Editing a minibinder against a cyanobacterial YHS domain protein

The target, a YHS domain-containing protein from Cyanophyceae (possibly a single domain of it): MVLDGQDVAAYFTQSKLVMGVTQFKHNWHGITWMFASAPNRDMFAKNPEKYAPQYGGYCAQAASEGNLVVTQPDAWKIVNGKLDLNYDKKVQAQWMGDIPGHIALANKNWPAILNNKELFRSAKIKVMHGYS

The starting design, a 65-residue minibinder: NILEEILYILEEIILPLNAMEWMNQREIKKTGSKKAKRELRIVQRLIKTFQRIFRRVLKEWEASQ

Predicted starting complex, target first:
Amino acid sequence: MVLDGQDVAAYFTQSKLVMGVTQFKHNWHGITWMFASAPNRDMFAKNPEKYAPQYGGYCAQAASEGNLVVTQPDAWKIVNGKLDLNYDKKVQAQWMGDIPGHIALANKNWPAILNNKELFRSAKIKVMHGYS
Amino acid sequence: NILEEILYILEEIILPLNAMEWMNQREIKKTGSKKAKRELRIVQRLIKTFQRIFRRVLKEWEASQ
């Protein structure tokens, strides 16, 4: 999972990019998630899957193409109650040219594109969960 | 654990290289840029090198678990 320290709950509650702070944090899926407030942290802790970005925080357009690419926190959009991130706003604009099609492709590719052993985070999850 | 630290460092190198590869591939498809073709070749060599190192270190880490 890839994040830049942004408060992911704030995308839903404030419809804007808000940076988290270390005072309000929660550990989930081996990641320290940071929030701008205790209420936002507590909302995430209660239902993390509601607020966590799709595709592990990787680029939704790149995921539709079968690639793992980092994102920028300002290239965000909520579609059908789910947070999608993109590499940048230019890529996001291209992704928005066929949102349902790109989501369908990304969902088909995800999570299998994580089976790349070049990501230690993925390998560590496998070992922690008993997969060899 | 030193192996885990090395693996996280390698991941931090490989992820930006993957983004550079993807962006150059998109530029080549869109414009045929000769600059993007040159950069892609360099980036792909670097990815291959760091992936090979990553796989060797990962194998050692798995054996130590």

The site had two parts. In one, W22 on the binder's first helix lay among target residues including A62, V69, Y87 and V91, while binder R26 paired with target E65. In the other, both binder helices met the target stretch from E118 to V127, where hydrophobic L119 and F120 sat between charged side chains.

All structures and outcomes here were computed by a predictive model rather than measured. A script chose each round's substitutions and applied them to the working design, the best sequence so far.

1. N18F/R55M/K59R: a better predicted binder. On the first helix, N18 had only grazed target L68 and V69, whereas phenylalanine rested against target K117 and L119, plausibly burying more nonpolar surface. On the second helix, R55M gave up a salt bridge to target E118, and position 59 had no lasting contact before or after. All three were carried forward, their separate effects unknown.

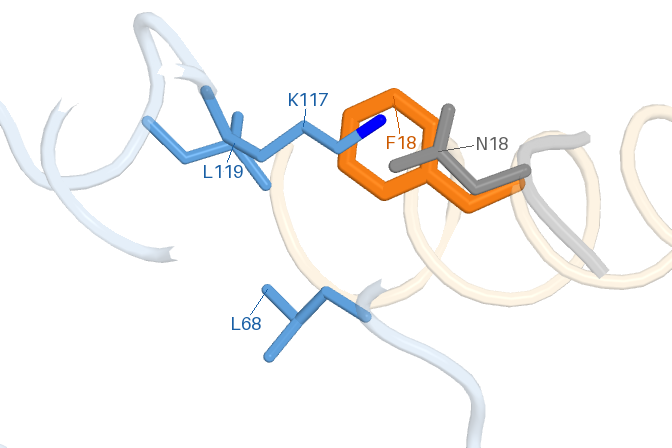
N18F beside target L68, K117 and L119, with the old side chain in gray, the new one in orange and target residues in blue. Only one of the repeated predictions is pictured each time, with dashes for its possible hydrogen bonds; some don't hold up in repeat predictions, and the text doesn't count them.

2. M55R/W61Y was predicted to be neutral for binding. Arginine restored the salt bridge to target E118, but tyrosine lost the tryptophan's packing against target K124, and binder R26 lost its bridge to target E65. The gain and losses may have cancelled. The working design stayed as it was.

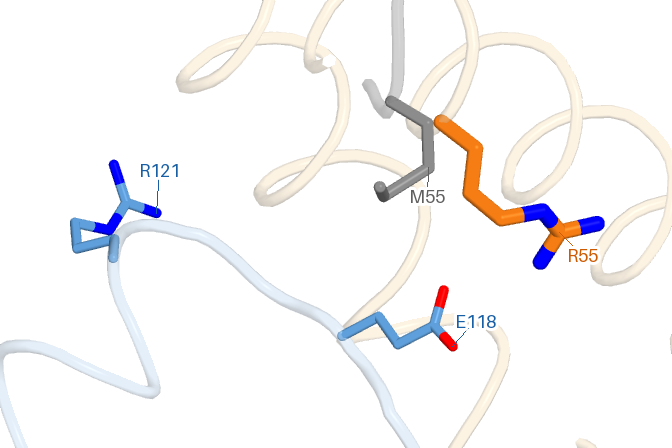
M55R with target E118 and R121.

3. The W22L/R26K variant was expected to bind far less avidly than the working design. Binder W22 had filled a broad pocket and hydrogen-bonded to target E65, while R26 engaged target E65 and Q94. The variant could not be placed reliably, so its contacts were unknown. Leucine is smaller than tryptophan and lacks its ring NH, and lysine keeps arginine's charge without its spread of hydrogen-bond donors, so either could have mattered.

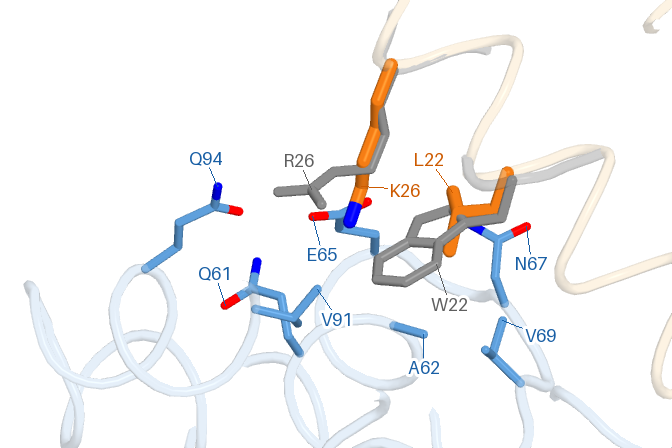
W22L/R26K laid onto the earlier design's pose, among target residues including A62, E65, V69 and Q94.

4. F18N/M55L: a worse binder in the model. Returning to asparagine traded the ring's packing on target K117 and L119 for a faint touch on L68. Position 55 stayed marginal, brushing target L119 instead of E118, which made the lost ring the likelier cause. Neither substitution was kept.

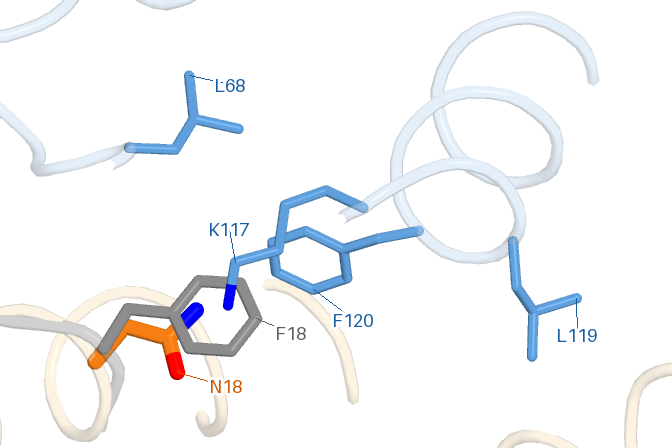
F18N with target L68, K117, L119 and F120.

5. For predicted binding, F18M/R26Y was strongly detrimental. No dependable pose emerged. Methionine replaced the ring that had lain against target K117 and L119, and uncharged tyrosine could not reproduce arginine's salt bridge to target E65. Both parts of the interface may have suffered.

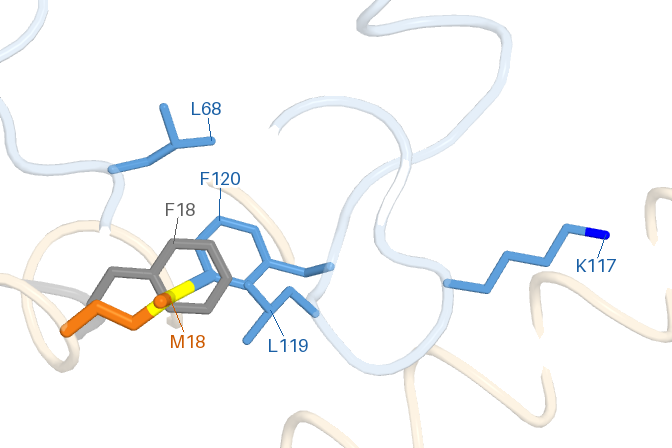
F18M with target L68, K117, L119 and F120.

6. The R26N/L58N variant was predicted to bind much more weakly than the working design, and its placement was again uncertain. Asparagine is short and neutral, a poor substitute for an arginine reaching target E65 and Q94. Binder L58 had only skimmed target S122, though asparagine there might have weakened the second helix. R26 had now been replaced in three large setbacks, but never alone.

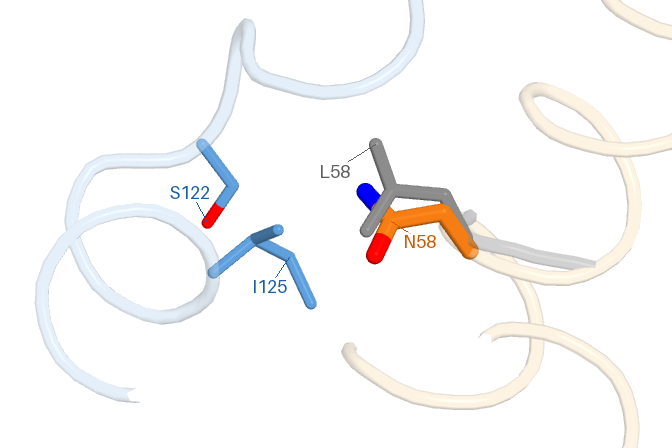
L58N laid onto the earlier design's pose, near target S122 and I125.

7. A19K/F54A: a better binder, by prediction. Where A19 had hardly reached target V69 and Y87, the long lysine lay against both and hydrogen-bonded to Y87. Shrinking binder F54 dropped its contact with target E118 but preserved that with L119. The pose shifted, perhaps helped by the freed space, bringing binder L3 and L7 onto target M128 and binder L10 onto target F120. This became the working design.

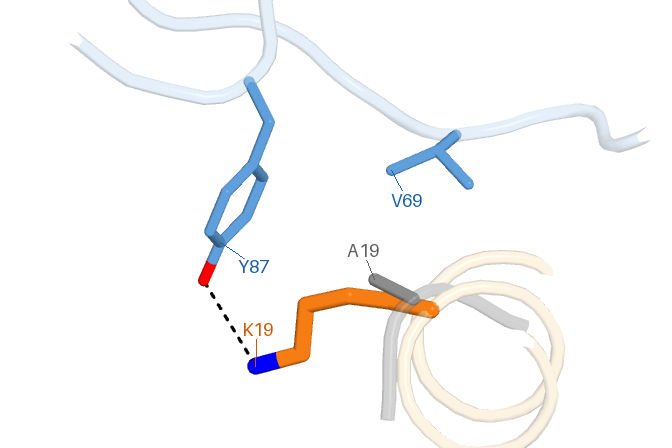
A19K with target V69 and Y87.

8. F18M/M23L was computed to be detrimental to binding. M18 retained the packing on target L68 and K117 and added F120, while L23 still met target Y87. Binder W22 lost its contact with target Q61, but otherwise the contacts offered little explanation. The pair was dropped.

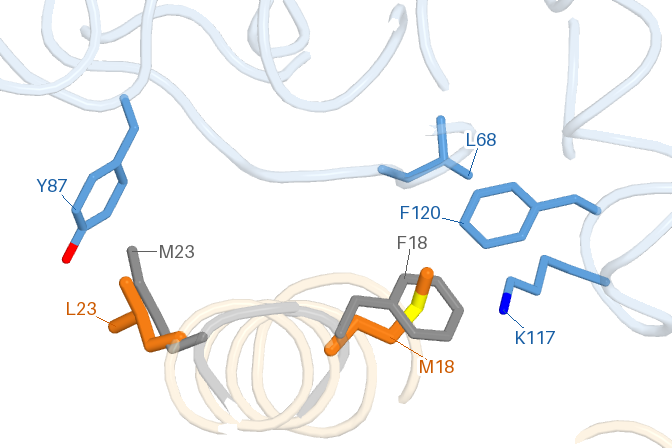
F18M/M23L with target L68, Y87, K117 and F120.

9. The I6V/F18T variant was expected to bind less avidly than the working design. On the first helix, V6 kept contact with target I125 and added L119. T18 still met target K117, but exchanged packing on target L68 for a hydrogen bond to its backbone, and binder L15 came away from target V70. The polar bond may not have repaid the lost hydrophobic contact.

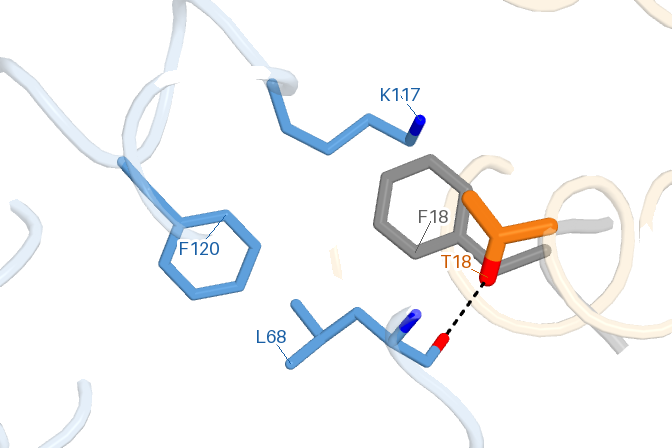
F18T with target L68, K117 and F120.

10. E11D/E21F: a far worse predicted binder, with no trustworthy pose. Both positions lay on the first helix. E11 had only brushed target H129, but E21 had formed a salt bridge with target K117, which phenylalanine cannot do. That loss was a plausible cause, though aspartate's poor helix propensity could have contributed.

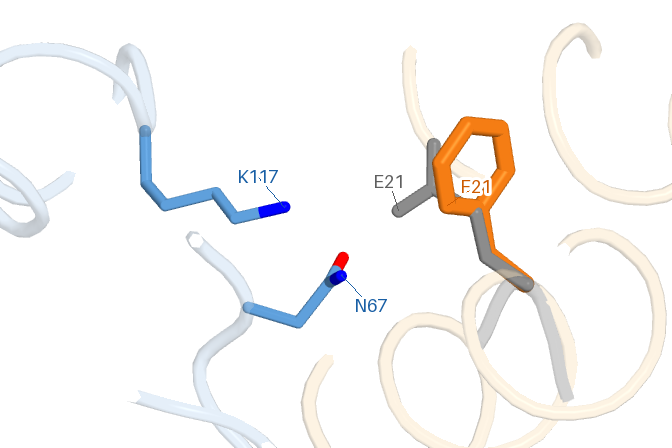
E21F laid onto the earlier design's pose, near target N67 and K117.

11. For modelled binding, A54H/L58P was detrimental. Binder A54 and L58 had rested on target L119 and I125, respectively. In a shifted pose, H54 packed against target R121 and made a backbone hydrogen bond to it, while P58 scarcely reached it. Binder E5 and Y8 found target K124, but the L3, L7 and L10 contacts gained in round 7 disappeared. Proline may also have distorted the second helix.

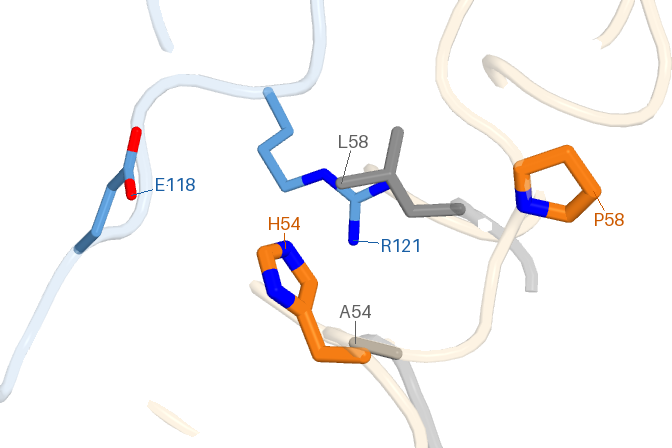
A54H/L58P with target E118 and R121, the old binder laid onto the new pose.

12. The M23F/M55L variant was predicted to bind more avidly than the working design, and replaced it. Position 23 still met target Y87, now with an aromatic ring. L55 covered target E118 as well as L119, which methionine had already reached. Binder A54 left target L119, but binder Q51 gained hydrogen bonds to the backbone of target E118 and L119, and binder R52 formed a salt bridge with E118. The second helix may have been better seated, though neither substitution could claim sole credit.

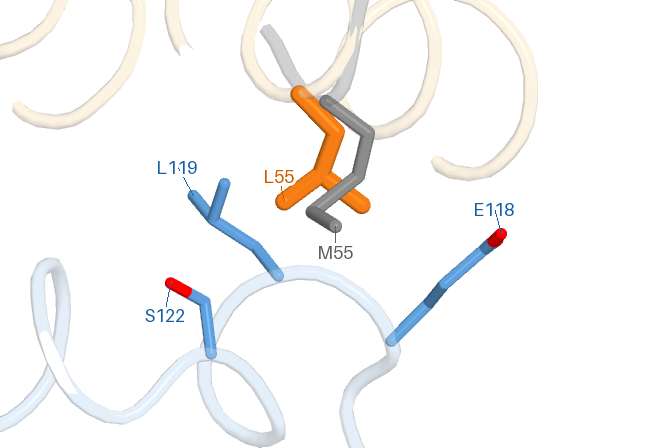
M55L with target E118, L119 and S122.

13. L15V/L55V: a much poorer binder in the prediction. On the first helix, L15 had pressed against target Y58 and V70, which the shorter valine barely reached. V55 still lay on target E118 and L119, but binder Q51 lost its hydrogen bonds to their backbone. Valine's shorter reach and weaker preference for helices could both have hurt.

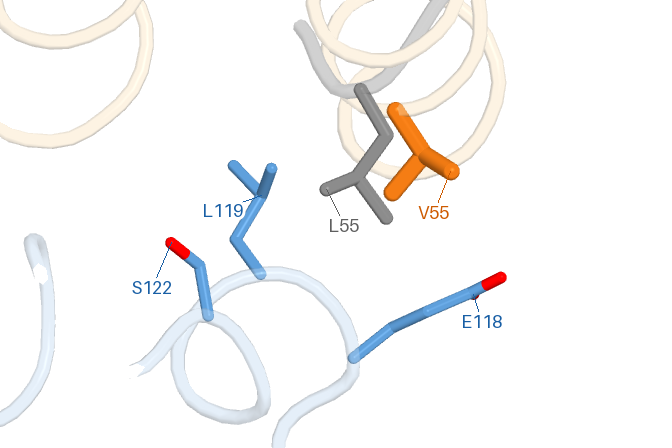
L55V with target E118, L119 and S122.

14. L15Q/L55M was predicted to be highly detrimental to binding. Glutamine kept target V70 but lost Y58, and methionine reduced the packing on target E118 and L119 to a light touch on L119. The binder shifted, bringing its E11 and A54 onto target F120 while its L7 left target M128. A polar amide probably suited the nonpolar surroundings of position 15 poorly.

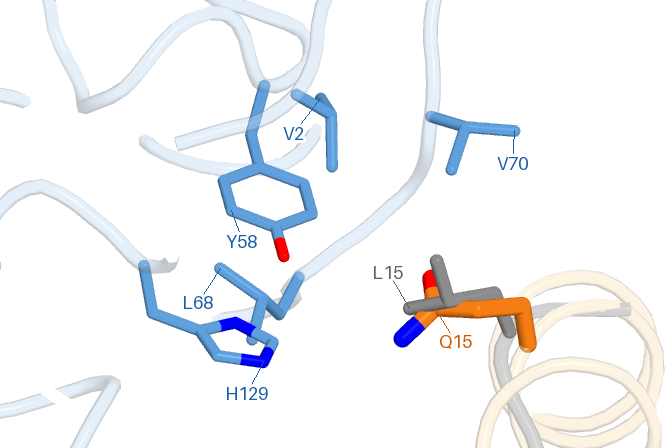
L15Q with target V2, Y58, L68, V70 and H129.

15. The L15Q/T49K/L55M variant was expected to bind far less avidly than the working design. Q15 and M55 behaved as in the previous round, and the pose moved again, pulling binder L10 off target L119 and F120. Position 49, on the second helix, made no consistent contact as either residue, and lysine there brought no evident rescue.

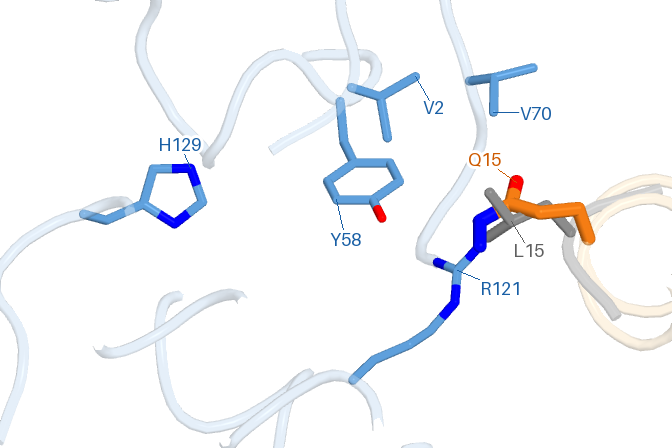
L15Q with target V2, Y58, V70, R121 and H129.

16. E11Q/E21G: a far worse computed binder, which could not be placed with confidence. As in round 10, a marginal contact with target H129 was altered and the salt bridge to target K117 was removed. The repeat suggested that binder E21 mattered, although glycine can also loosen a helix and position 11 changed both times.

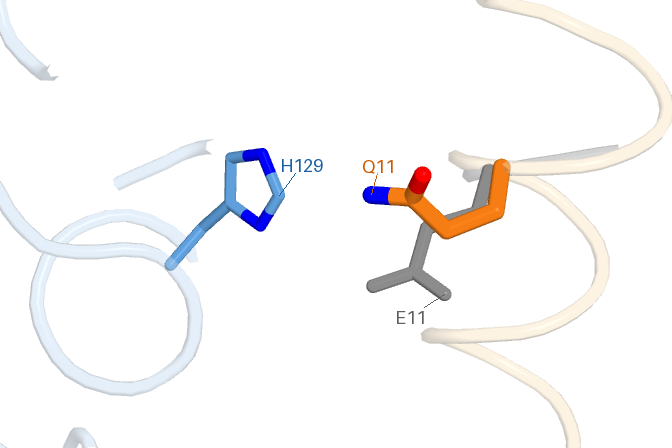
E11Q laid onto the earlier design's pose, near target H129.

17. For predicted binding, E11V/Q44R was beneficial, and both substitutions were kept. Valine replaced glutamate's glancing contact with target H129 by packing against target F120 and I125. Binder I14 and L15 also gained F120, and binder Y8 reached target M128, while binder L10 lost its packing. Position 44, on the second helix, had no stable contact either way, so a better hydrophobic match at position 11 was the likelier explanation.

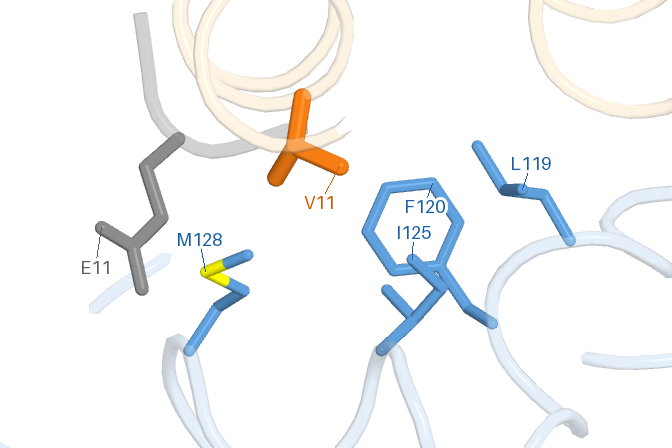
E11V with target L119, F120, I125 and M128, the old binder laid onto the new pose.

Round 17 gave the best design overall, with a confidently modelled interface and far better predicted binding than the start. It carried E11V/N18F/A19K/M23F/Q44R/F54A/R55L/K59R.

The final sequence: NILEEILYILVEIILPLFKMEWFNQREIKKTGSKKAKRELRIVRRLIKTFQRIALRVLREWEASQ

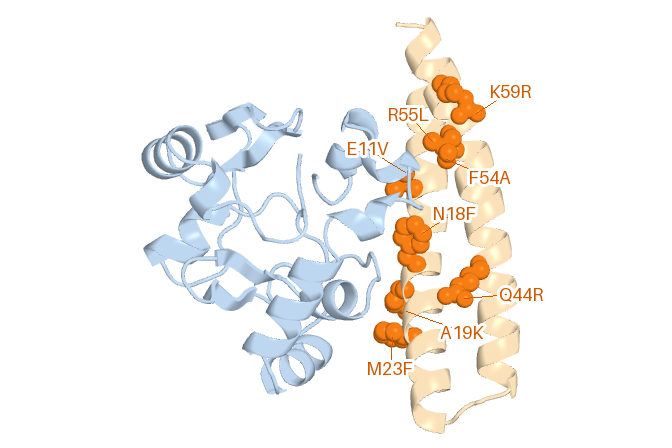
The final complex, with the target in pale blue, the binder in pale orange and side chains that differ from the start as orange spheres.

What does this target want from a binder? Substitutions always came in groups, so each preference is an inference. The predictions favor an interface carried mainly by the binder's first helix, with tryptophan at 22 in the pocket around target A62, V69 and V91, arginine at 26 for target E65 and Q94, and probably glutamate at 21 near target K117. They favor phenylalanine at 18 against target L68, K117 and F120, a long lysine at 19 and an aromatic ring at 23 beside target Y87, and nonpolar valine at 11 and leucine at 15 around target F120. On the second helix, leucine at 55 suits target E118 and L119, and alanine suffices at 54.

The predictions argue against replacing binder W22, R26 or E21, shortening L15 or making it polar, removing the ring at 18, and putting proline in the second helix.